# Nanobody design review: 1-acyl-sn-glycerol-3-phosphate acyltransferase

The target is 1-acyl-sn-glycerol-3-phosphate acyltransferase from an Actinomycetes bacterium.

Target sequence: MIPLYEVLERTRFRALLTRLYRVQVEGAENIPDTGPAVLVANHESLIDPWILALATRRHIRYMAKSEFFANPVLRLVMNLFGTFPVERGGGGAAALGRGGELLAAGEILGVFPQGTCLPFRDRPWHRGAARLALATGAPLLPVCIVGTERALRPHRPKLGRPRIRILVSRPIEVARTRPTVAAARALTRRLEEAIAELRRPYGPPAHAWID

Starting nanobody, numbered sequentially along the chain: QVQLVESGGGLVQAGGSLRLSCAASGRSGSFMWMGWYRQAPGKQRELVAAIYDDGRKIYGDFVKGRFTISRGNAKNTVYLQMNSLSVEDTAVYYCAAIDDDDDGFYQDFFDDYDYWGQGTQVTVSS

The predicted pose of the binder on its target:
Amino acid sequence: MIPLYEVLERTRFRALLTRLYRVQVEGAENIPDTGPAVLVANHESLIDPWILALATRRHIRYMAKSEFFANPVLRLVMNLFGTFPVERGGGGAAALGRGGELLAAGEILGVFPQGTCLPFRDRPWHRGAARLALATGAPLLPVCIVGTERALRPHRPKLGRPRIRILVSRPIEVARTRPTVAAARALTRRLEEAIAELRRPYGPPAHAWID
Amino acid sequence: QVQLVESGGGLVQAGGSLRLSCAASGRSGSFMWMGWYRQAPGKQRELVAAIYDDGRKIYGDFVKGRFTISRGNAKNTVYLQMNSLSVEDTAVYYCAAIDDDDDGFYQDFFDDYDYWGQGTQVTVSS
Repeated sequence: MIPLYEVLERTRFRALLTRLYRVQVEGAENIPDTGPAVLVANHESLIDPWILALATRRHIRYMAKSEFFANPVLRLVMNLFGTFPVERGGGGAAALGRGGELLAAGEILGVFPQGTCLPFRDRPWHRGAARLALATGAPLLPVCIVGTERALRPHRPKLGRPRIRILVSRPIEVARTRPTVAAARALTRRLEEAIAELRRPYGPPAHAWID
Repeated sequence: QVQLVESGGGLVQAGGSLRLSCAASGRSGSFMWMGWYRQAPGKQRELVAAIYDDGRKIYGDFVKGRFTISRGNAKNTVYLQMNSLSVEDTAVYYCAAIDDDDDGFYQDFFDDYDYWGQGTQVTVSS
């Protein structure tokens, strides 16, 4: 049992968060009721894992650097979000192995391919979610989270109560294959484009980027 | 270990041009992304331009066609050609890069780029 989901179910916290941020979820039916999936979302706030968890009653697992688990406070926070440690390096071999095991067990993995929610971060997306989907054949679900940048930011600690939207796209079906650099790059661009399209009616987040 | 070194900053008259260079050392492969940010006194750091390993380019809104980012022939070198400079372009310009060995599975709460340079001052006088 992931502690975040235990809290969400036992303390009415799911209802509280939904009411507080007037959360609207569109496309929740696209998340499969059973079996593996990789949910790929934009990341604009520290609360995004909690917000993403509101889109489904299925448990979502996240990965983080093993260094964060050495600090007891960070370890508690990571465990609360259903996050597990992965060693950096080796071209992501440890993360691919651990993610593959979770997907083989029929679990849902959540990935924020921006790697951070800091305001400087422009929009280059890492290719790990695409590599994992190619290696396992698990479907990719693009998810656009709108509004969380106005709720809490790491470098702007002003809490707000914005309207938050969670927009789940149709799954991208992925044939299991060797995850070449070119295939991962192309699939990552499809994910970027899918989320950009979902976001189009609501405007860009507060990060400076164009072209 | 990787180091990013900027050069080409300095004093220039309004309407003039400068070419900034950033060279990375300590890495044999390409970065997924290299780019330029700037920070004026009292302002937040903002994206100026960036280039992906596949050649795609991104520019900040304020650039308005005046600047061009490009890759050099030397591995892991990028240039920023800045034309039609104005006083508002006065800032410290930083090079930044994202490593392609980071698969993006890891959430980093405190940093958004793998590597940053020390910055180079650009001053535009009227």

All structures and binding changes described here are computational predictions, not measurements.

## Trial 1: D102T

Threonine replaces Asp102 in the binder's CDR3. The starting design has no reliable placement on the target, so the aspartate's contacts are unknown. The calculation finds essentially no change. The variant cannot be placed either, and the starting design remains the baseline.

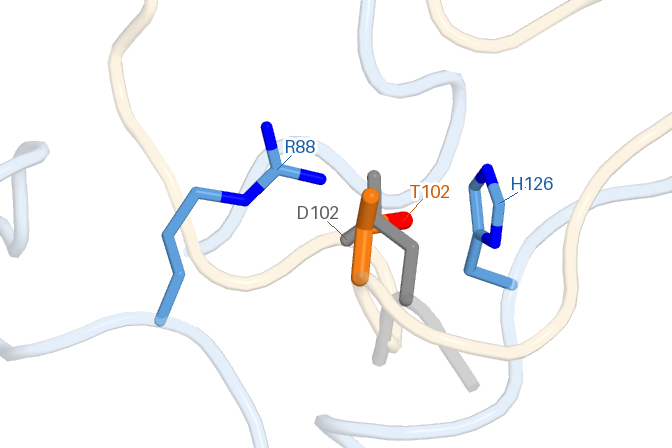
D102T near target Arg88 and His126, with the old side chain gray, the new one orange and target residues blue. Throughout, dashed lines are the polar contacts of just the one model drawn; the description keeps to bonds found in a majority of the models.

## Trial 2: F105L

CDR3 Phe105, likewise without assignable contacts, becomes leucine. This is a predicted gain, and F105L enters the baseline. The binder now has a defined position, with Leu105 among target Met63, Ala95, Leu96, Val111 and Gly128. This nonpolar pocket may accommodate a branched aliphatic chain more easily than a rigid ring.

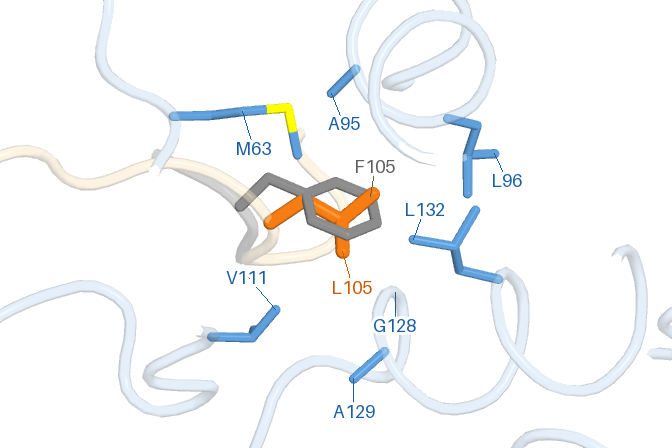
F105L with target Met63, Ala95, Leu96, Val111 and Gly128.

## Trial 3: R56Q/G104T

CDR2 Arg56, which lies against target Arg189 despite their like charges, becomes glutamine. CDR3 Gly104, which grazes target Val111, Phe112, Pro113 and His126, becomes threonine. The pair is strongly disfavored by the calculation and is dropped. No dependable binding geometry remains. Relieving repulsion should help, so suspicion falls on the lost glycine, although neither substitution is isolated.

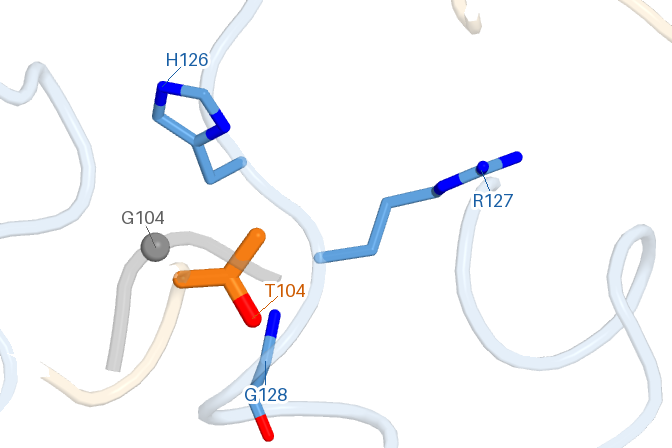
G104T with target His126, Arg127 and Gly128.

## Trial 4: R56Y/G104V

The same binder positions change again: tyrosine replaces the arginine beside target Arg189, and valine replaces the glycine near target His126. A predicted loss follows, leaving the baseline unchanged. The variant's placement is uncertain, so contacts offer no explanation. Valine, like threonine, branches close to the backbone and may restrict the loop's shape.

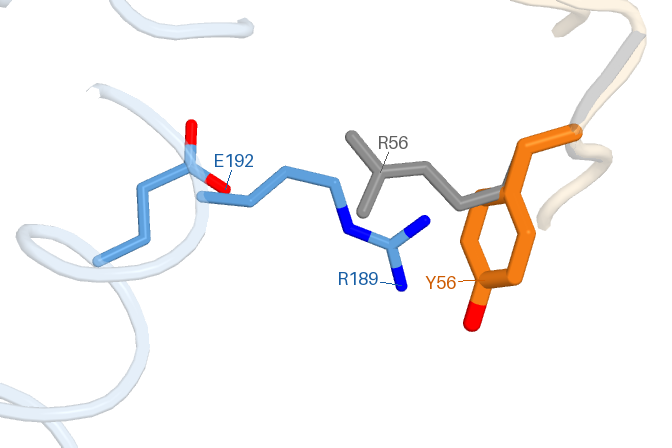
R56Y, laid onto the baseline's pose, with target Arg189 and Glu192.

## Trial 5: Q107L/F109P

In CDR3, Gln107 hydrogen-bonds to target His43, touches Ala64 and Phe112, and pairs backbones with Met63. Binder Phe109 rests against target Leu46, Phe68 and Met78. Changing them to leucine and proline is favored by the calculation, and both substitutions are carried forward.

Leu107 keeps the backbone bond and meets target Pro49, Tyr62 and Phe112. Pro109 touches target Leu46, and its backbone bonds to Thr116. Elsewhere, binder Asp100 and Asp102 gain salt bridges to target Arg127 and Arg131 respectively, while backbone bonds to target Gly115 and Gly128 disappear. Leucine plausibly suits its hydrophobic surroundings and proline may stiffen the loop, but their contributions cannot be separated.

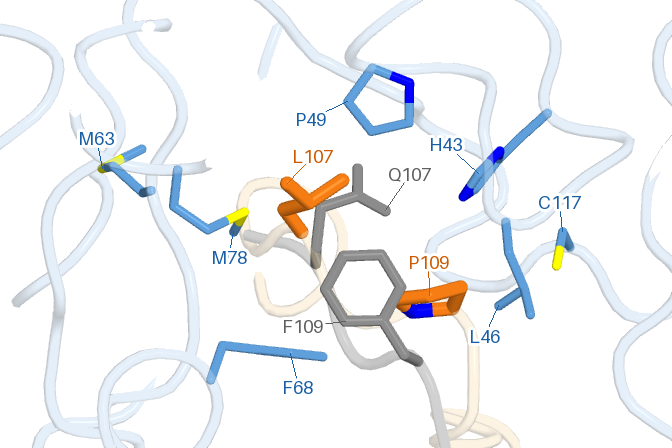
Q107L/F109P with target His43, Leu46, Pro49, Met63, Phe68 and Met78.

## Trial 6: G104Y/L107G/P109A

Tyrosine replaces binder Gly104, which skims target Gly115 and His126. Glycine replaces Leu107, seated against target Pro49, Tyr62 and Phe112, and alanine replaces Pro109, beside target Leu46. The predicted loss is large, and none is kept.

Tyr104 hydrogen-bonds to target Arg88, and Ala109 touches target Leu46 and Pro154, but Gly107 makes only glancing contacts. Binder Leu105 and Tyr106 also lose some packing. The new interactions probably cannot compensate for the disrupted hydrophobic center.

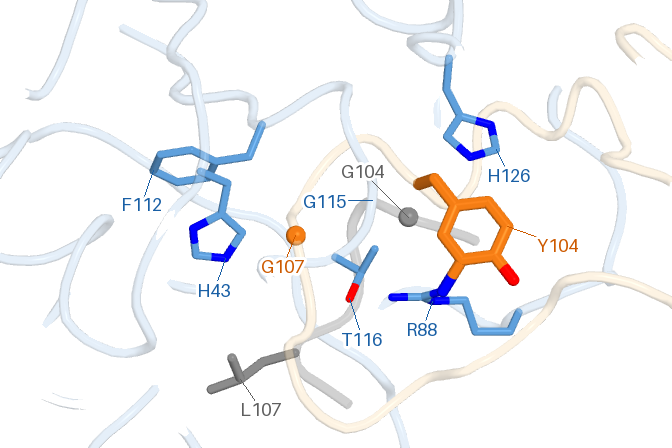
L107G and G104Y, with the old binder laid onto the new pose, near target His43, Arg88, Phe112 and His126.

## Trial 7: I98D/G104N/P109R

These CDR3 substitutions put aspartate at Ile98, which contacts target Pro124, asparagine at Gly104, near target Pro113, and arginine at Pro109, against target Leu46. The calculation strongly disfavors the set, so the baseline stands. The variant cannot be positioned reliably. Placing charges at nonpolar contacts and losing the glycine are both possible causes.

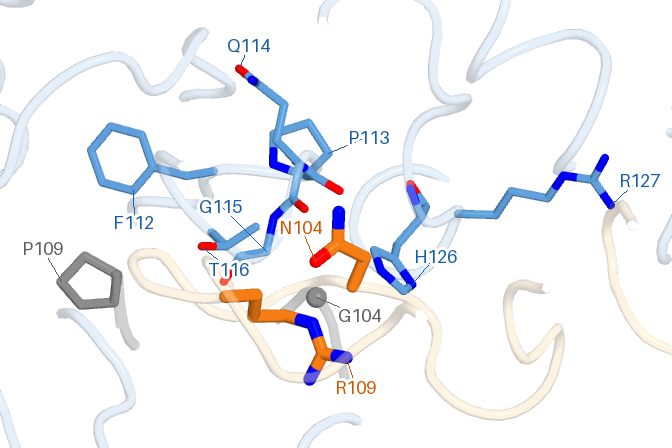
P109R and G104N, laid onto the baseline's pose, with target Phe112 through Thr116, His126 and Arg127.

## Trial 8: P109L/D114V

Binder Pro109, which contacts target Leu46 and Thr116, becomes leucine. CDR3 Asp114, salt-bridged to target Arg123, becomes valine. The result is a predicted loss, and both are discarded.

Leu109 shifts to target Met78 and Phe81, while Val114 only brushes target Arg123. Binder Asp100 also loses its bridges to target Arg127 and Arg131. The lost charge pairing may outweigh the new packing.

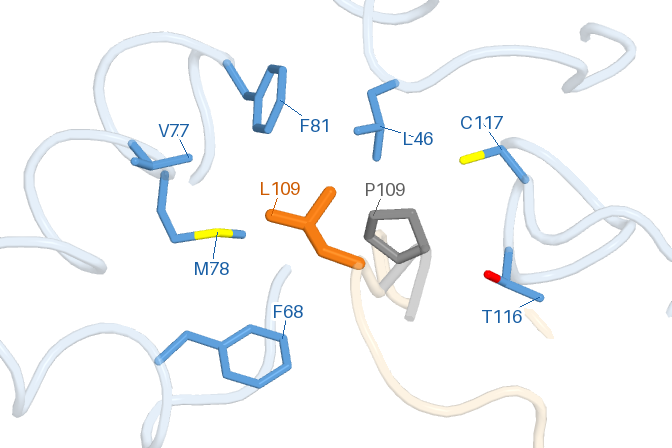
P109L with target Leu46, Met78, Phe81 and Thr116.

## Trial 9: Y106G

CDR3 Tyr106 lies across target Met63, Val86, Arg88 and Ala95 and hydrogen-bonds to the backbone of Glu87. Reducing it to glycine is disfavored by the calculation, so tyrosine stays. Gly106 offers only a backbone hydrogen bond to target Arg88. Lost side-chain packing and a looser loop are likely costs.

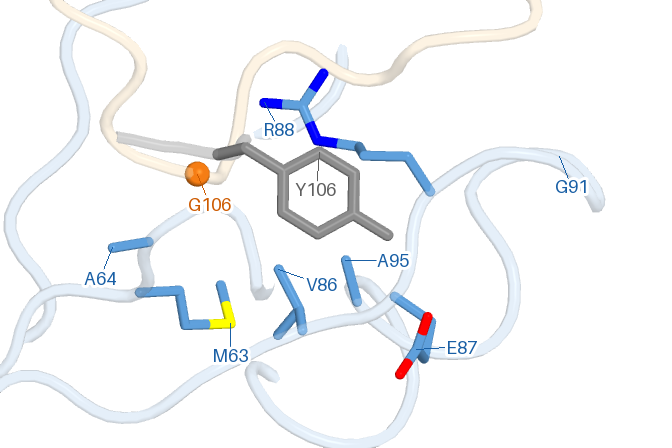
Y106G with target Met63, Val86, Glu87, Arg88 and Ala95.

## Trial 10: I58S/D103Q/Y106E

CDR2 Ile58, in marginal contact with target Asp122, becomes serine. CDR3 Asp103, salt-bridged to target Arg88, becomes glutamine, and Tyr106, on the target patch around Met63 and Val86, becomes glutamate. Together they give a predicted gain and form the new baseline.

Ser58 has no persistent target contact. Gln103 fits against target Gly92, Leu96 and Gly128, pairs backbones with Gly128 and hydrogen-bonds to Arg131. Glu106 touches target Met63, Ala64 and Ala95, retaining packing that glycine could not supply. Binder Asp102 trades its contacts with target Gly92 and Arg131 for packing against His126. The glutamine's interactions may drive the gain, but no variant tests it alone.

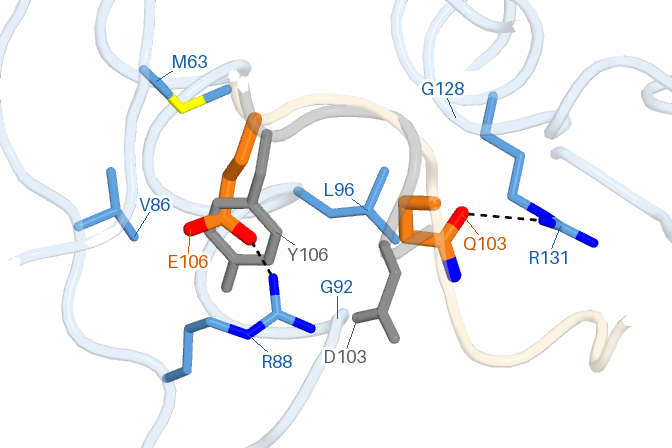
Y106E and D103Q with target Met63, Arg88, Gly92, Leu96, Gly128 and Arg131.

## Trial 11: G29S/D100E/F110L

CDR1 Gly29, which has no regular target partner, becomes serine. In CDR3, glutamate replaces Asp100, bridged to target Arg127 and Arg131, and leucine replaces Phe110, against target Leu46. This combination brings a large predicted loss and is set aside.

Ser29 remains unengaged, Glu100 loses both bridges, and Leu110 moves to target Phe68 and Leu74. Binder Pro109 also leaves target Leu46. Either CDR3 substitution could be responsible.

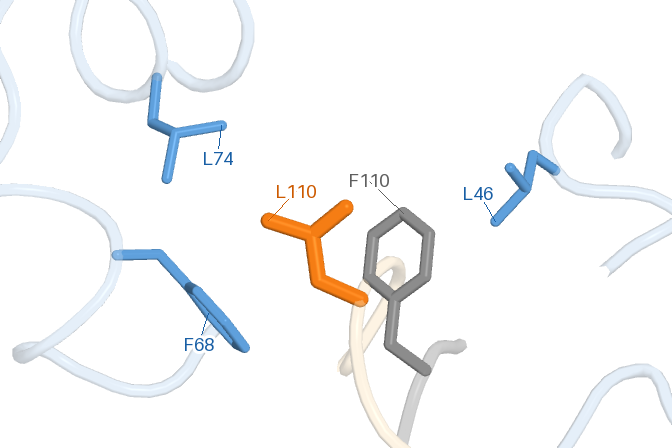
F110L with target Leu46, Phe68 and Leu74.

## Trial 12: F110L

Leucine now replaces only binder Phe110, the ring against target Leu46. The substitution is strongly disfavored by the calculation, and phenylalanine is retained. Leu110 still touches target Leu46 and adds Pro154, while binder Gln103 loses its packing against target Gly128. These modest changes do not explain so large an effect, though the ring may help support the loop's shape.

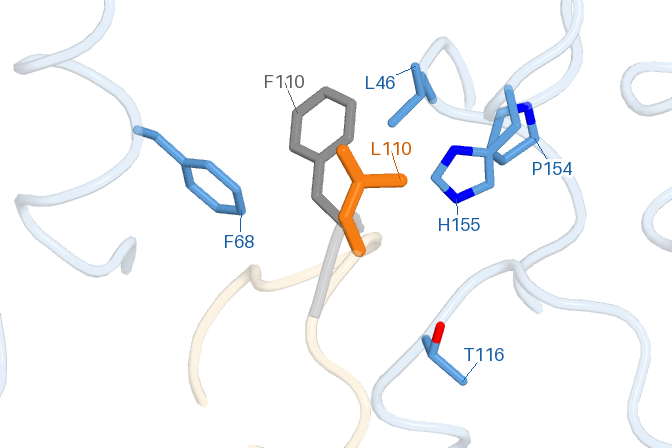
F110L with target Leu46, Phe68 and Pro154.

## Trial 13: G104R

Arginine replaces binder Gly104, which lightly contacts target Val111, Phe112, Pro113 and His126. A predicted loss leaves the baseline as it is. Arg104 leans on target His126, and binder Asp54 gains a salt bridge to target Arg189. Every variant replacing this glycine fares worse, whatever the chemistry, suggesting a need for its small size or backbone freedom. Only this trial isolates the position.

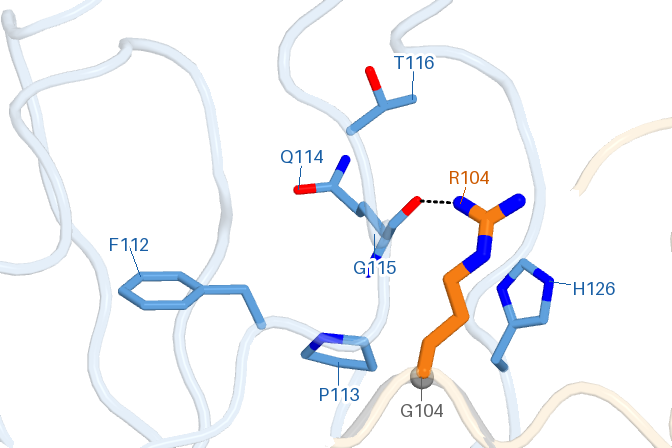
G104R with target Phe112 through Thr116 and His126.

## Trial 14: D100E/F110L

Binder Asp100, paired with target Arg127 and Arg131, becomes glutamate, and Phe110, beside target Leu46, becomes leucine. The calculation disfavors the pair, and it is not adopted.

Glu100 scarcely reaches target Arg131 and Val181, and Leu110 sits against target Phe68. Binder Gln103 and Asp108 gain packing against target Arg131 and Phe68 respectively. The loss is smaller than with F110L alone, so D100E cannot be shown to harm the design, despite the missing bridges.

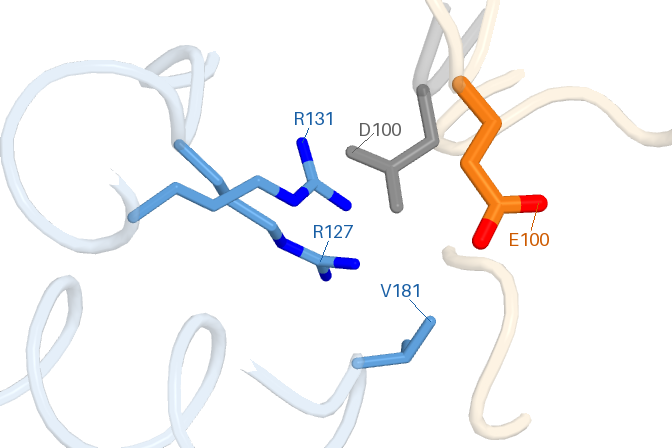
D100E with target Arg127, Arg131 and Val181.

## Trial 15: M32W

CDR1 Met32, which lies along target Arg127, becomes tryptophan. The outcome is a large predicted loss, and methionine stays. Trp32 spreads over target Pro124, Trp125, His126 and Arg127. However, binder Asp100 loses its bridge to target Arg131, and binder Gln103 its packing against target Gly128. The bulky ring may make its contacts by displacing CDR3.

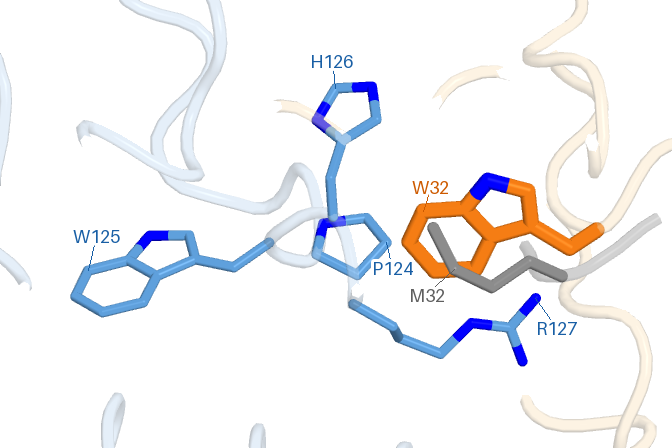
M32W with target Pro124, Trp125, His126 and Arg127.

## Final design: I58S/D103Q/F105L/Y106E/Q107L/F109P

The best design is the baseline from trial 10. It represents a large predicted gain over the start, with moderate confidence in the modelled interface.

Final sequence: QVQLVESGGGLVQAGGSLRLSCAASGRSGSFMWMGWYRQAPGKQRELVAAIYDDGRKSYGDFVKGRFTISRGNAKNTVYLQMNSLSVEDTAVYYCAAIDDDDQGLELDPFDDYDYWGQGTQVTVSS

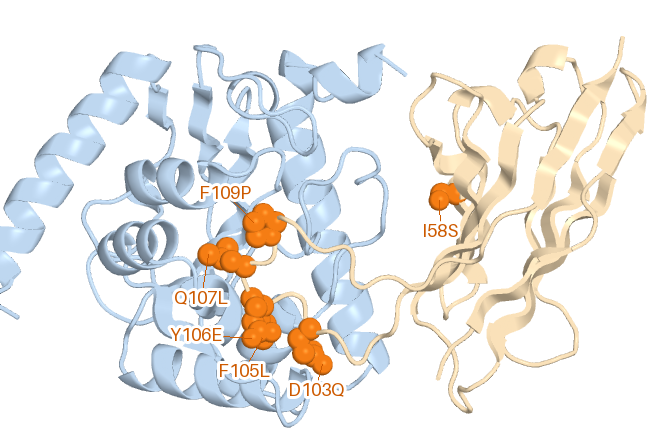
The final complex, with the target pale blue, the binder pale orange and side chains that differ from the start as orange spheres.

## What the predictions favor

The predictions favor an interface carried by CDR3 and anchored by aliphatic side chains. Binder Leu105, the only individually tested gain, occupies the pocket of target Met63, Ala95, Leu96, Val111 and Leu132. Binder Leu107 meets target Pro49, Tyr62 and Phe112, while Pro109 and the aromatic Phe110 cover target Leu46. Binder Gln103 supplies hydrogen bonds and Glu106 supplies packing, though, like Leu107 and Pro109, they are supported only in combination.

Around this center, acidic binder residues meet basic target residues: Asp53 and Asp54 pair with Arg185, Asp100 with Arg127 and Arg131, Asp108 with Lys65, and Asp112 with Arg123. Their individual importance is untested.

The calculation argues against replacing binder Gly104, stripping the side chain from position 106, exchanging Phe110 for leucine or enlarging Met32 to tryptophan. Extra local contact appears to be worth little when it disturbs the seating of CDR3.